Q: The target is holo-[acyl-carrier-protein] synthase from an Acidimicrobiaceae bacterium.

Target sequence, possibly a single domain: MSTRSSILFKVVSIRTGIDILEVHRMRESILRTPNLRERLFFESEISFAYARANPYGALAARFCAKEAAMKALGKGMRGARFREIEVIRLPTGEPTLRFFGGAKETFLELGVVSLSVSMSHSETIASALCAFVIDEEVTPRS

Starting antibody Fv, numbered sequentially along each chain: VH: QVQLQESGPGLVAPSQSLSITCTVSGFSLTISYVNWVRQPPGKGLEWLGMISNSGKAYYNSALKSRLSISKDNSKSQVFLKMNSLHTDDTARYYCARSVYLVIKYWGQGTTVTVSS VL: DIVLTQSPASLSASVGETVTITCRASGNVDGFLAWYQQKQGKSPQLLVYYADSLADGVPSRFSGSGSGTQYSLKINSLQPDDFGSYYCQHSYGLWTFGGGTKLEIK

Structure prediction before any mutation:
């Protein structure tokens, strides 16, 4: 019956996540809980942050970036998954993300063609946004 | 369904310029990066550069002074230009689509010979 | 720029053998490393990306591993279709390819 092509459309979709965190909450949590910093952050992220004038602002921003990425992945993620997402600063200074474990599996399943992450912080507030661009194929239903 | 097809001059004299067109289908240039890679006969792959979805070009640092990459989104075409050709620029030239830091889709390539 | 050094440059092996090809980076590439297979007269094809993720349709006898500056591609139980050239490539900063490894039938 049908003479339809196997592939008729390409569709672009966007998945996003955003997160905001008070810097003092990051500071208080790290100071209170032994090894929390190392459970949440990679050595590269810690080294970057502690080279800054406001290390807890930089850590809070990275926490927000990981949370934003988890939201863009669309899975309910627990705190233990923070070590599955690494904030990378490319030689150009541009931030990007590297994924591991379950987060990597989900990221690969989504078929992301482009990723943007943006972070910012003040003395008191940190925020981040993550966007995935996904190239999907859509076939008409008969 | 993603397809890239290179079209080039075949034979070019030394000191002249090379122009190659990559025509793409199955994806939009407004959302993807396209790379240029070449391979001299019997030798390895050499990344030449890429053009971003926004039109910003990045180049192999050793070749940057001789390269220009541009595109026309409405025609689904990417252009490579290389000036001041040497016989060493004889190679098969590929365009390739990358998806988040990975070259996933390759054209078939076009051979360019630089000879008098 | 980060330079990738592949070894060996060429390798002869028999069907059924297991081989390992290495790729050493002059600086950390943070797992943004891919492996390509190229058969004579054909375009390269993606085998492995993000250091250890197999591309669709690639047999499980291929595996990638490594981190930081050292990466490997392992091919278990070589098949006739596996002979050809192999390249590593990083996408950290400006991109580069390794020099390649030619895998030939012994």
């Amino acid at each position: 019956m049908s003479t339809r092509s196997s592939i008729l459309f390409k569709v672009v979709s966007i998945r996003t996540g955003i997160d905001i965190l008070e810097v003092h909450r990051m500071r208080e949590s790290i100071l209170r809980t032994p090894n929390l910093r190392e459970r949440l952050f990679f050595e590269s992220e810690i080294s970057f942050a502690y080279a800054r004038a406001n290390p807890y602002g930089a850590l809070a921003a990275r926490f927000c970036a990981k949370e934003a990425a988890m939201k863009a992945l669309g899975k309910g993620m627990r705190g233990a998954r923070f070590r599955e997402i690494e904030v990378i600063r490319l030689p150009t200074g541009e931030p990007t993300l590297r994924f591991f474990g379950g987060a990597k599996e989900t990221f690969l399943e989504l078929g992301v063609v482009s990723l943007s992450v943006s972070m910012s912080h003040s003395e008191t507030i940190a925020s981040a946004l993550c966007a995935f661009v996904i190239d999907e194929e859509v076939t008409p239903r008969s | 369904q993603v397809q890239l097809q290179e079209s080039g001059p075949g034979l070019v004299a030394p000191s002249q310029s090379l122009s190659i067109t990559c025509t793409v289908s199955g994806f939009s240039l407004t959302i993807s990066y396209v790379n240029w890679v070449r391979q001299p006969p019997g030798k390895g792959l050499e990344w030449l550069g890429m053009i971003s979805n926004s039109g910003k070009a990045y180049y192999n640092s050793a070749l940057k002074s001789r390269l220009s990459i541009s595109k026309d989104n409405s025609k689904s075409q990417v252009f490579l230009k290389m000036n001041s050709l040497h016989t060493d620029d004889t190679a098969r030239y590929y365009c390739a689509r990358s998806v988040y830091l990975v070259i996933k889709y390759w054209g078939q390539g076009t051979t360019v010979t630089v000879s008098s | 720029d980060i330079v990738l050094t592949q070894s060996p440059a060429s390798l002869s092996a028999s069907v059924g053998e297991t081989v390992t090809i290495t790729c050493r980076a002059s600086g950390n590439v943070d797992g943004f490393l891919a492996w390509y297979q190229q058969k004579q007269g054909k375009s390269p094809q993606l085998l492995v990306y993000y250091a250890d993720s197999l591309a669709d349709g690639v047999p499980s006898r291929f595996s990638g591993s490594g981190s930081g500056t050292q990466y490997s591609l392992k091919i278990n139980s070589l098949q006739p279709d596996d002979f050809g050239s192999y390249y590593c490539q990083h996408s950290y900063g400006l991109w580069t390819f390794g020099g390649g490894t030619k895998l030939e039938i012994k």

A: The structures here are modeled, so every effect on binding is a prediction, not a measurement.

Q: How does the starting design fare with VH I31M and VL Y92K?

A: It scores below the start, which remains the running best. VH Ile31, in CDR-H1, originally rests against the target's Val12, Val133 and Asp135, while VL Tyr92, in CDR-L3, lies against target Leu90 and Pro91. A flexible methionine and a charged lysine may suit these largely nonpolar patches less well, but the variant has no reliable pose, and the two effects cannot be separated.

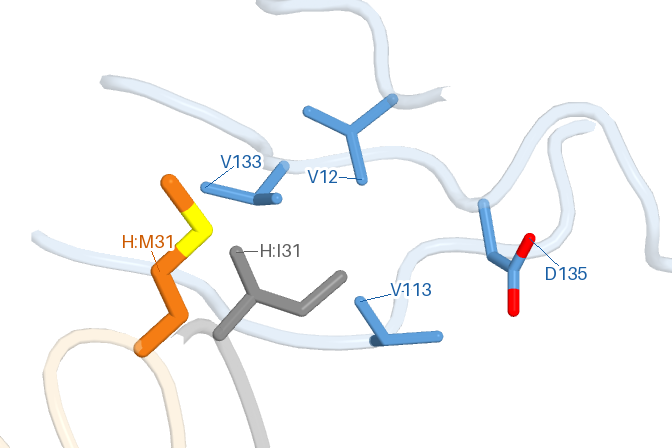
VH I31M beside target Val12, Val113, Val133 and Asp135, with the old side chain gray, the new one orange and target residues blue. Only one of the repeated predictions is pictured each time, with dashes for its possible hydrogen bonds; the text counts only contacts that most of the models share.

Q: What about VH G26E/F27L/I31R with VL G93M?

A: This also scores below the start. VH Gly26 only grazes target Lys10 and Asp135, VH Phe27 grazes Asp135, and VL Gly93 brushes Leu90 and Pro91. The substantial contact at stake belongs to VH Ile31, where arginine would put a charge beside two target valines. That is a plausible cost, though four substitutions and an uncertain pose leave the cause open.

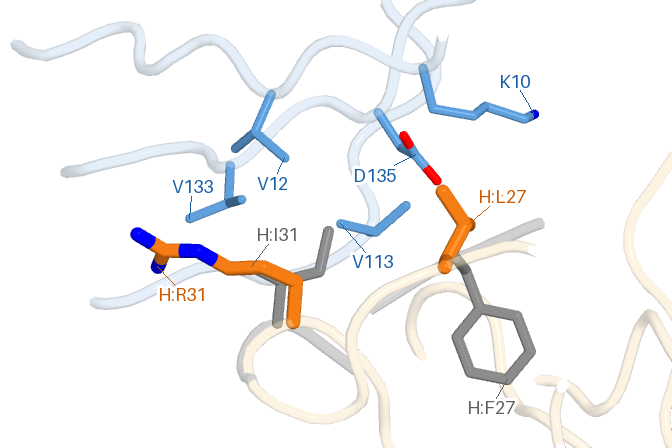
VH I31R and F27L overlaid on the earlier pose, with target Lys10, Val12, Val133 and Asp135.

Q: And VH R97A/Y100F with VL G31Y/S53M?

A: The start stays ahead, as this design scores below it. Alanine cannot make VH Arg97's salt bridge to target Asp135. Phenylalanine lacks the hydroxyl of VH Tyr100, a residue that hydrogen-bonds to target Thr96 and the Leu97 backbone. Methionine gives up VL Ser53's hydrogen bond to target Lys104, and VL Gly31, which just reaches target Arg98, gains a large ring. Any of these could matter, and the model cannot place the variant confidently.

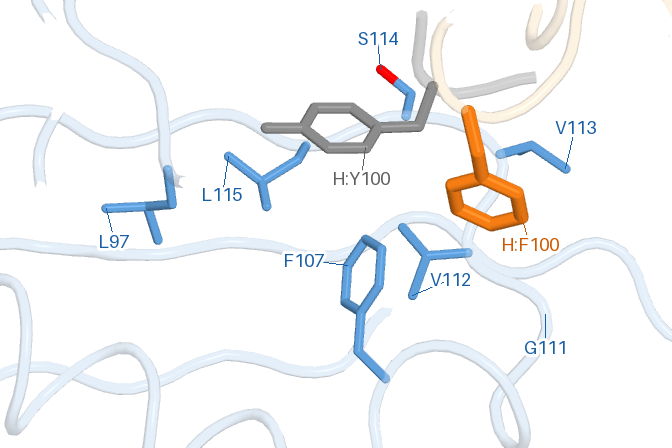
VH Y100F overlaid on the earlier pose, with target Leu97, Phe107, Val113 and Leu115.

Q: What does VH Y100L do alone?

A: It scores below the start and is dropped. Besides its polar contacts, this CDR-H3 tyrosine nestles against target Phe107 and Leu115 and makes a backbone-to-backbone hydrogen bond with Val113. Leucine is hydrophobic but has neither the flat ring nor the hydroxyl, so it may fill the site poorly. No dependable pose confirms this.

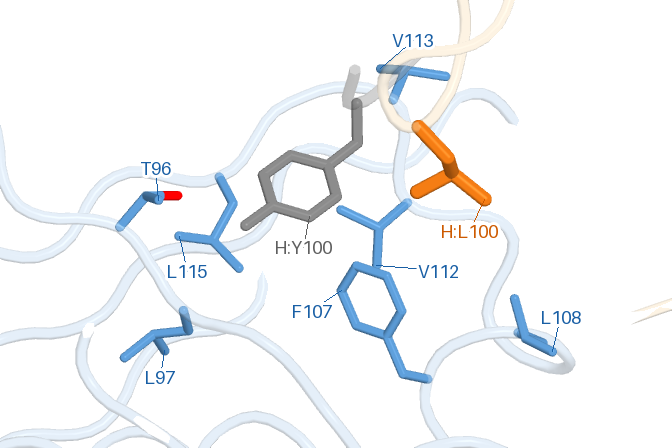
VH Y100L overlaid on the earlier pose, with target Thr96, Leu97, Phe107 and Leu115.

Q: What happens with VH G26Y?

A: It scores above the start and becomes the running best. The glycine lightly touches target Lys10 and Asp135, and the tyrosine keeps only a faint contact with Lys10. The contacts don't explain the gain.

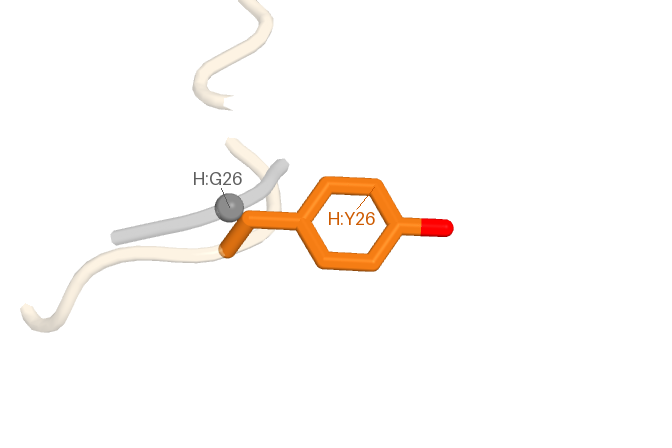
VH G26Y, with no target residue near enough to be drawn.

Q: On that background, how does VH I31M with VL D52G/S53H/Y92F do?

A: It scores far below the running best, with no trustworthy pose. In CDR-L2, VL Asp52 forms a salt bridge and VL Ser53 a hydrogen bond with Lys104, on a target helix. Both partners are replaced together, while VH Ile31 loses its branched shape and VL Tyr92 its hydroxyl. Disturbing the hold on Lys104 is a reasonable suspect, but it isn't isolated.

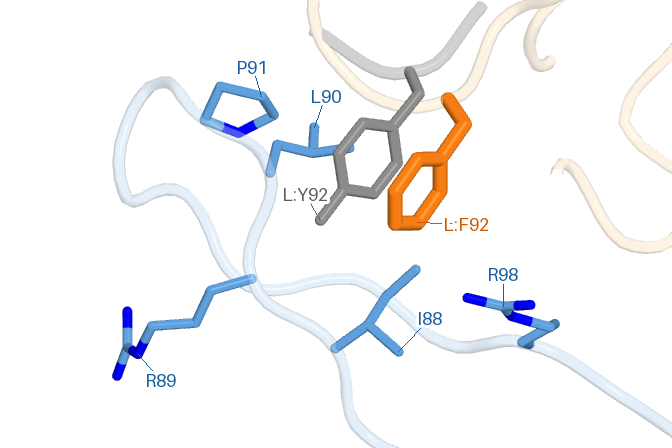
VL Y92F with target Ile88, Arg89, Leu90, Pro91 and Arg98.

Q: And VL Y92D by itself?

A: That falls far below the running best. Tyrosine offers a broad face to target Leu90 and Pro91, where a strand gives way to a loop. Aspartate is short, charged and costly to shield from water. The pose is uncertain, but lost nonpolar contact would fit both this result and the earlier design with lysine here.

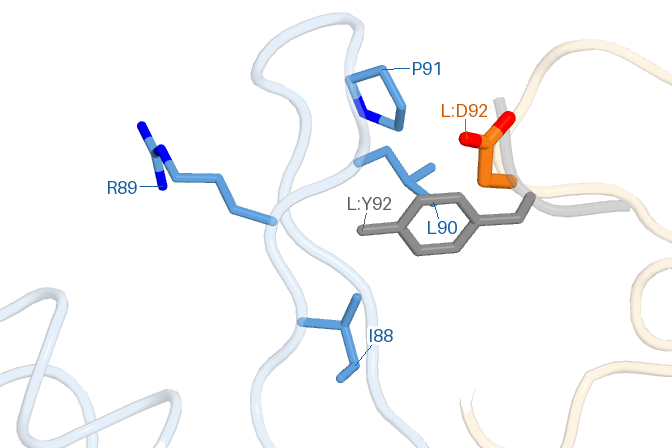
VL Y92D overlaid on the earlier pose, with target Ile88, Arg89, Leu90 and Pro91.

Q: What comes of VH S32F?

A: The design scores far below the running best. This CDR-H1 serine makes only marginal contact with target Val113, but light contact need not mean spare room. A phenyl ring may crowd the target strand or the antibody's own loops, although the model finds no convincing placement to show it.

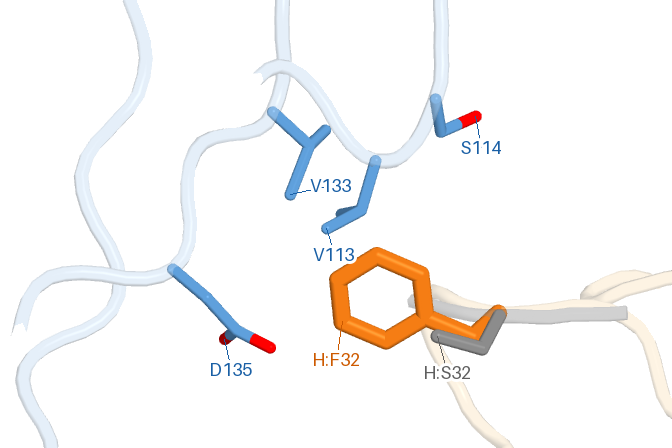
VH S32F overlaid on the earlier pose, with target Val113, Ser114, Val133 and Asp135.

Q: How about VH Y100F alone?

A: It lands far below the running best, so tyrosine stays. The ring survives, but the hydroxyl available to target Thr96 and the Leu97 backbone is gone, and the pose becomes unreliable. In this setting, the ring alone seems insufficient.

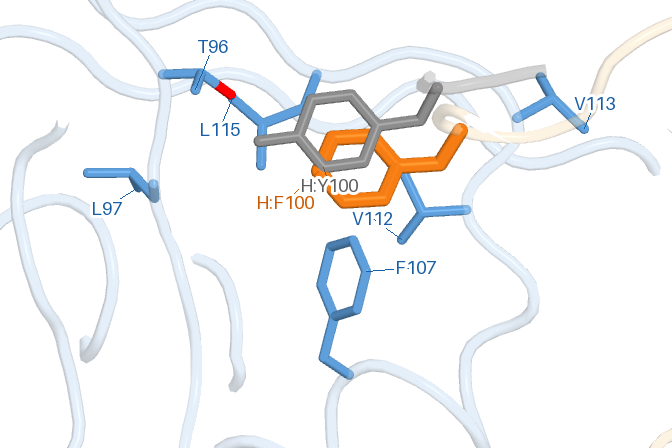
VH Y100F with target Thr96, Leu97, Phe107, Val113 and Leu115.

Q: And VH Y100F/L101K?

A: This pair scores far above the running best and replaces it. VH Phe100 loses the hydrogen bonds to target Thr96 and Leu97, yet keeps the contacts with Phe107 and Leu115 and the backbone bond to Val113. VH Leu101 has no consistent target contact, whereas Lys101 lies against Thr96. Elsewhere, VL Tyr50 loses contact with target Lys104, and VL Asp30 comes close to the like-charged target Glu86.

Only L101K separates this design from the previous one, so the lysine accounts for the reversal, perhaps by giving CDR-H3 another way to engage Thr96. Whether it would help alongside Tyr100 is untested.

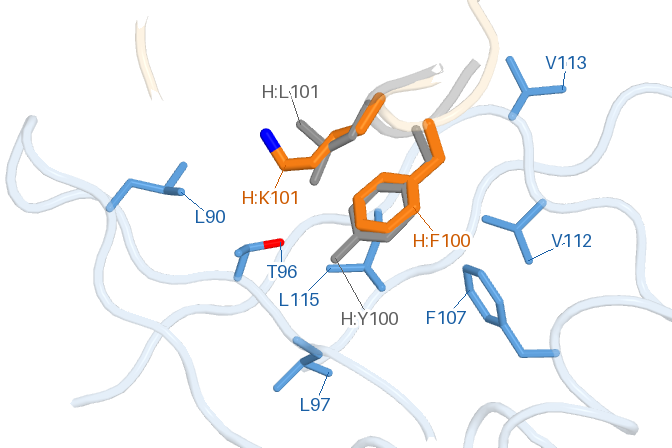
VH Y100F/L101K with target Leu90, Thr96, Phe107, Val113 and Leu115.

Q: From there, what do VH I31N and VL F32L do?

A: Together they score far below the running best. VH Ile31 sits against target Val12 and Val133, and VL Phe32, in CDR-L1, against Ile88 and Thr96. Asparagine makes one contact polar and leucine shrinks the other. Both could weaken hydrophobic packing, but neither is isolated and the pose is unresolved.

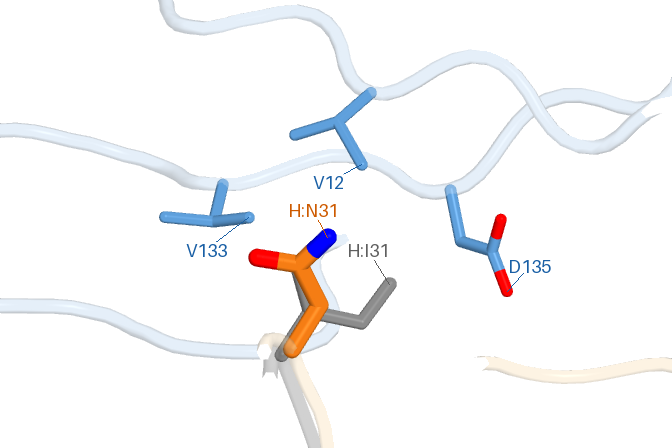
VH I31N overlaid on the earlier pose, with target Val12, Val133 and Asp135.

Q: What about VL D52H?

A: The result is far below the running best. Aspartate forms a salt bridge with target Lys104, while histidine, usually neutral, hardly reaches it. This single substitution suggests that the negative charge matters, consistent with the earlier design containing D52G.

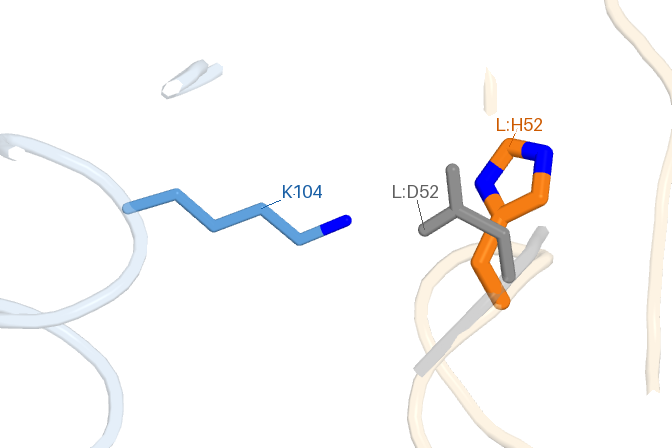
VL D52H with target Lys104.

Q: How does VL D30R fare?

A: It scores above the running best and is carried forward. The CDR-L1 aspartate sits near target Glu86, negative against negative, and arginine turns that pairing into a salt bridge. The contact with target Ile88 and the backbone hydrogen bond to Arg98 persist, while VH Lys101 shifts from target Thr96 to Leu90. The better charge match probably explains the gain.

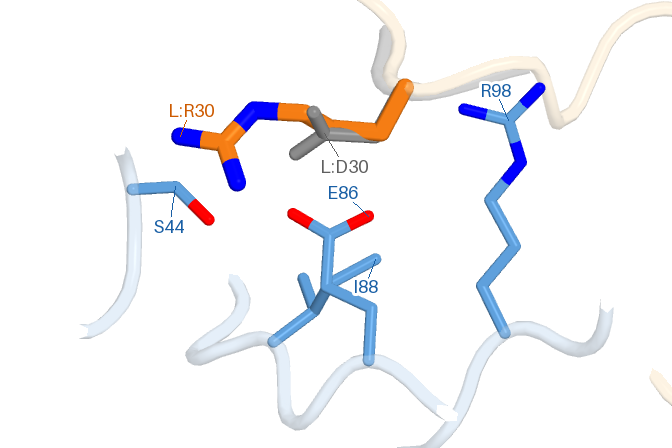
VL D30R with target Ser44, Glu86, Ile88 and Arg98.

Q: And VH Y26W with VL R30Y/Y49R/S53T?

A: This scores above the running best and takes its place. VL Tyr30 gives up the salt bridge to target Glu86 but lies against both Ile88 and Arg98, keeping the backbone hydrogen bond. VL Thr53 retains the hydrogen bond to target Lys104 and adds contact with Leu108, plausibly through its extra methyl group. At VL framework position 49, tyrosine rests on Leu108, whereas arginine only skims it. VH Trp26 has no lasting target contact, and VH Lys101 leaves Leu90.

No single substitution can be credited, but the Glu86 salt bridge appears dispensable in this combination.

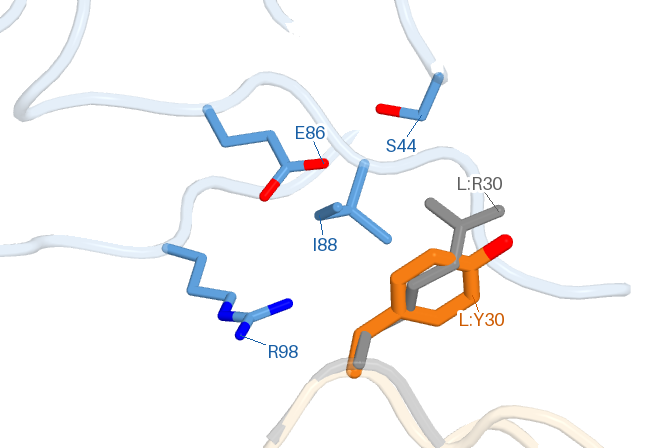
VL R30Y with target Ser44, Glu86, Ile88 and Arg98.

Q: Which design is best overall?

A: That last one, which scores far above the start and has a confidently modeled interface. Relative to the start, it carries VH G26W/Y100F/L101K and VL D30Y/Y49R/S53T.

Its sequence: VH: QVQLQESGPGLVAPSQSLSITCTVSWFSLTISYVNWVRQPPGKGLEWLGMISNSGKAYYNSALKSRLSISKDNSKSQVFLKMNSLHTDDTARYYCARSVFKVIKYWGQGTTVTVSS VL: DIVLTQSPASLSASVGETVTITCRASGNVYGFLAWYQQKQGKSPQLLVRYADTLADGVPSRFSGSGSGTQYSLKINSLQPDDFGSYYCQHSYGLWTFGGGTKLEIK

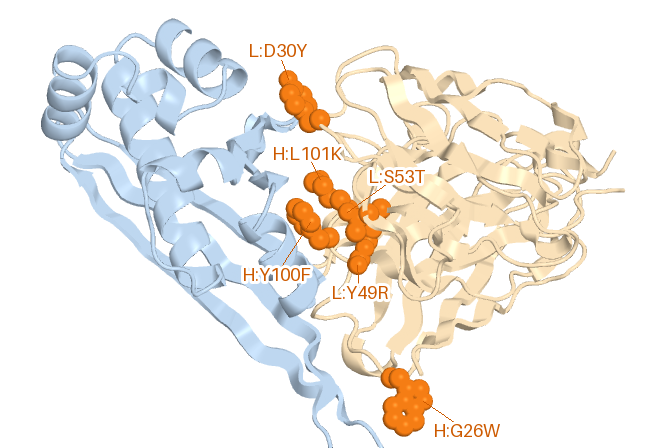
The whole final complex, with the target pale blue, the binder pale orange and side chains that differ from the start as orange spheres.

Q: What does this target want from a binder?

A: The predictions favor hydrophobic contact across its strands and helix, supported by matched charges. In CDR-H3, that means an aromatic VH residue 100 against target Phe107 and Leu115, backbone-bonded to Val113, with phenylalanine favored only alongside VH Lys101, which meets Thr96. VH Val99 covers target Val113, VH Arg97 pairs with Asp135, and VH Ile31 fits against Val12 and Val133, though none is tested alone.

On VL, the favored design sets aromatic rings at 30, 32 and 92 around target Ile88, with Tyr92 also covering Leu90 and Pro91 and hydrogen-bonding to the Arg89 backbone. Target Lys104 is best served by an acid at VL 52 and a small hydroxyl side chain at VL 53, while VL Tyr50 and Thr53 meet Leu108.

The predictions disfavor a bulky ring at VH 32, leucine at VH 100, a charge at VL 92, an acid at VL 30 near target Glu86, and loss of the salt bridge to Lys104.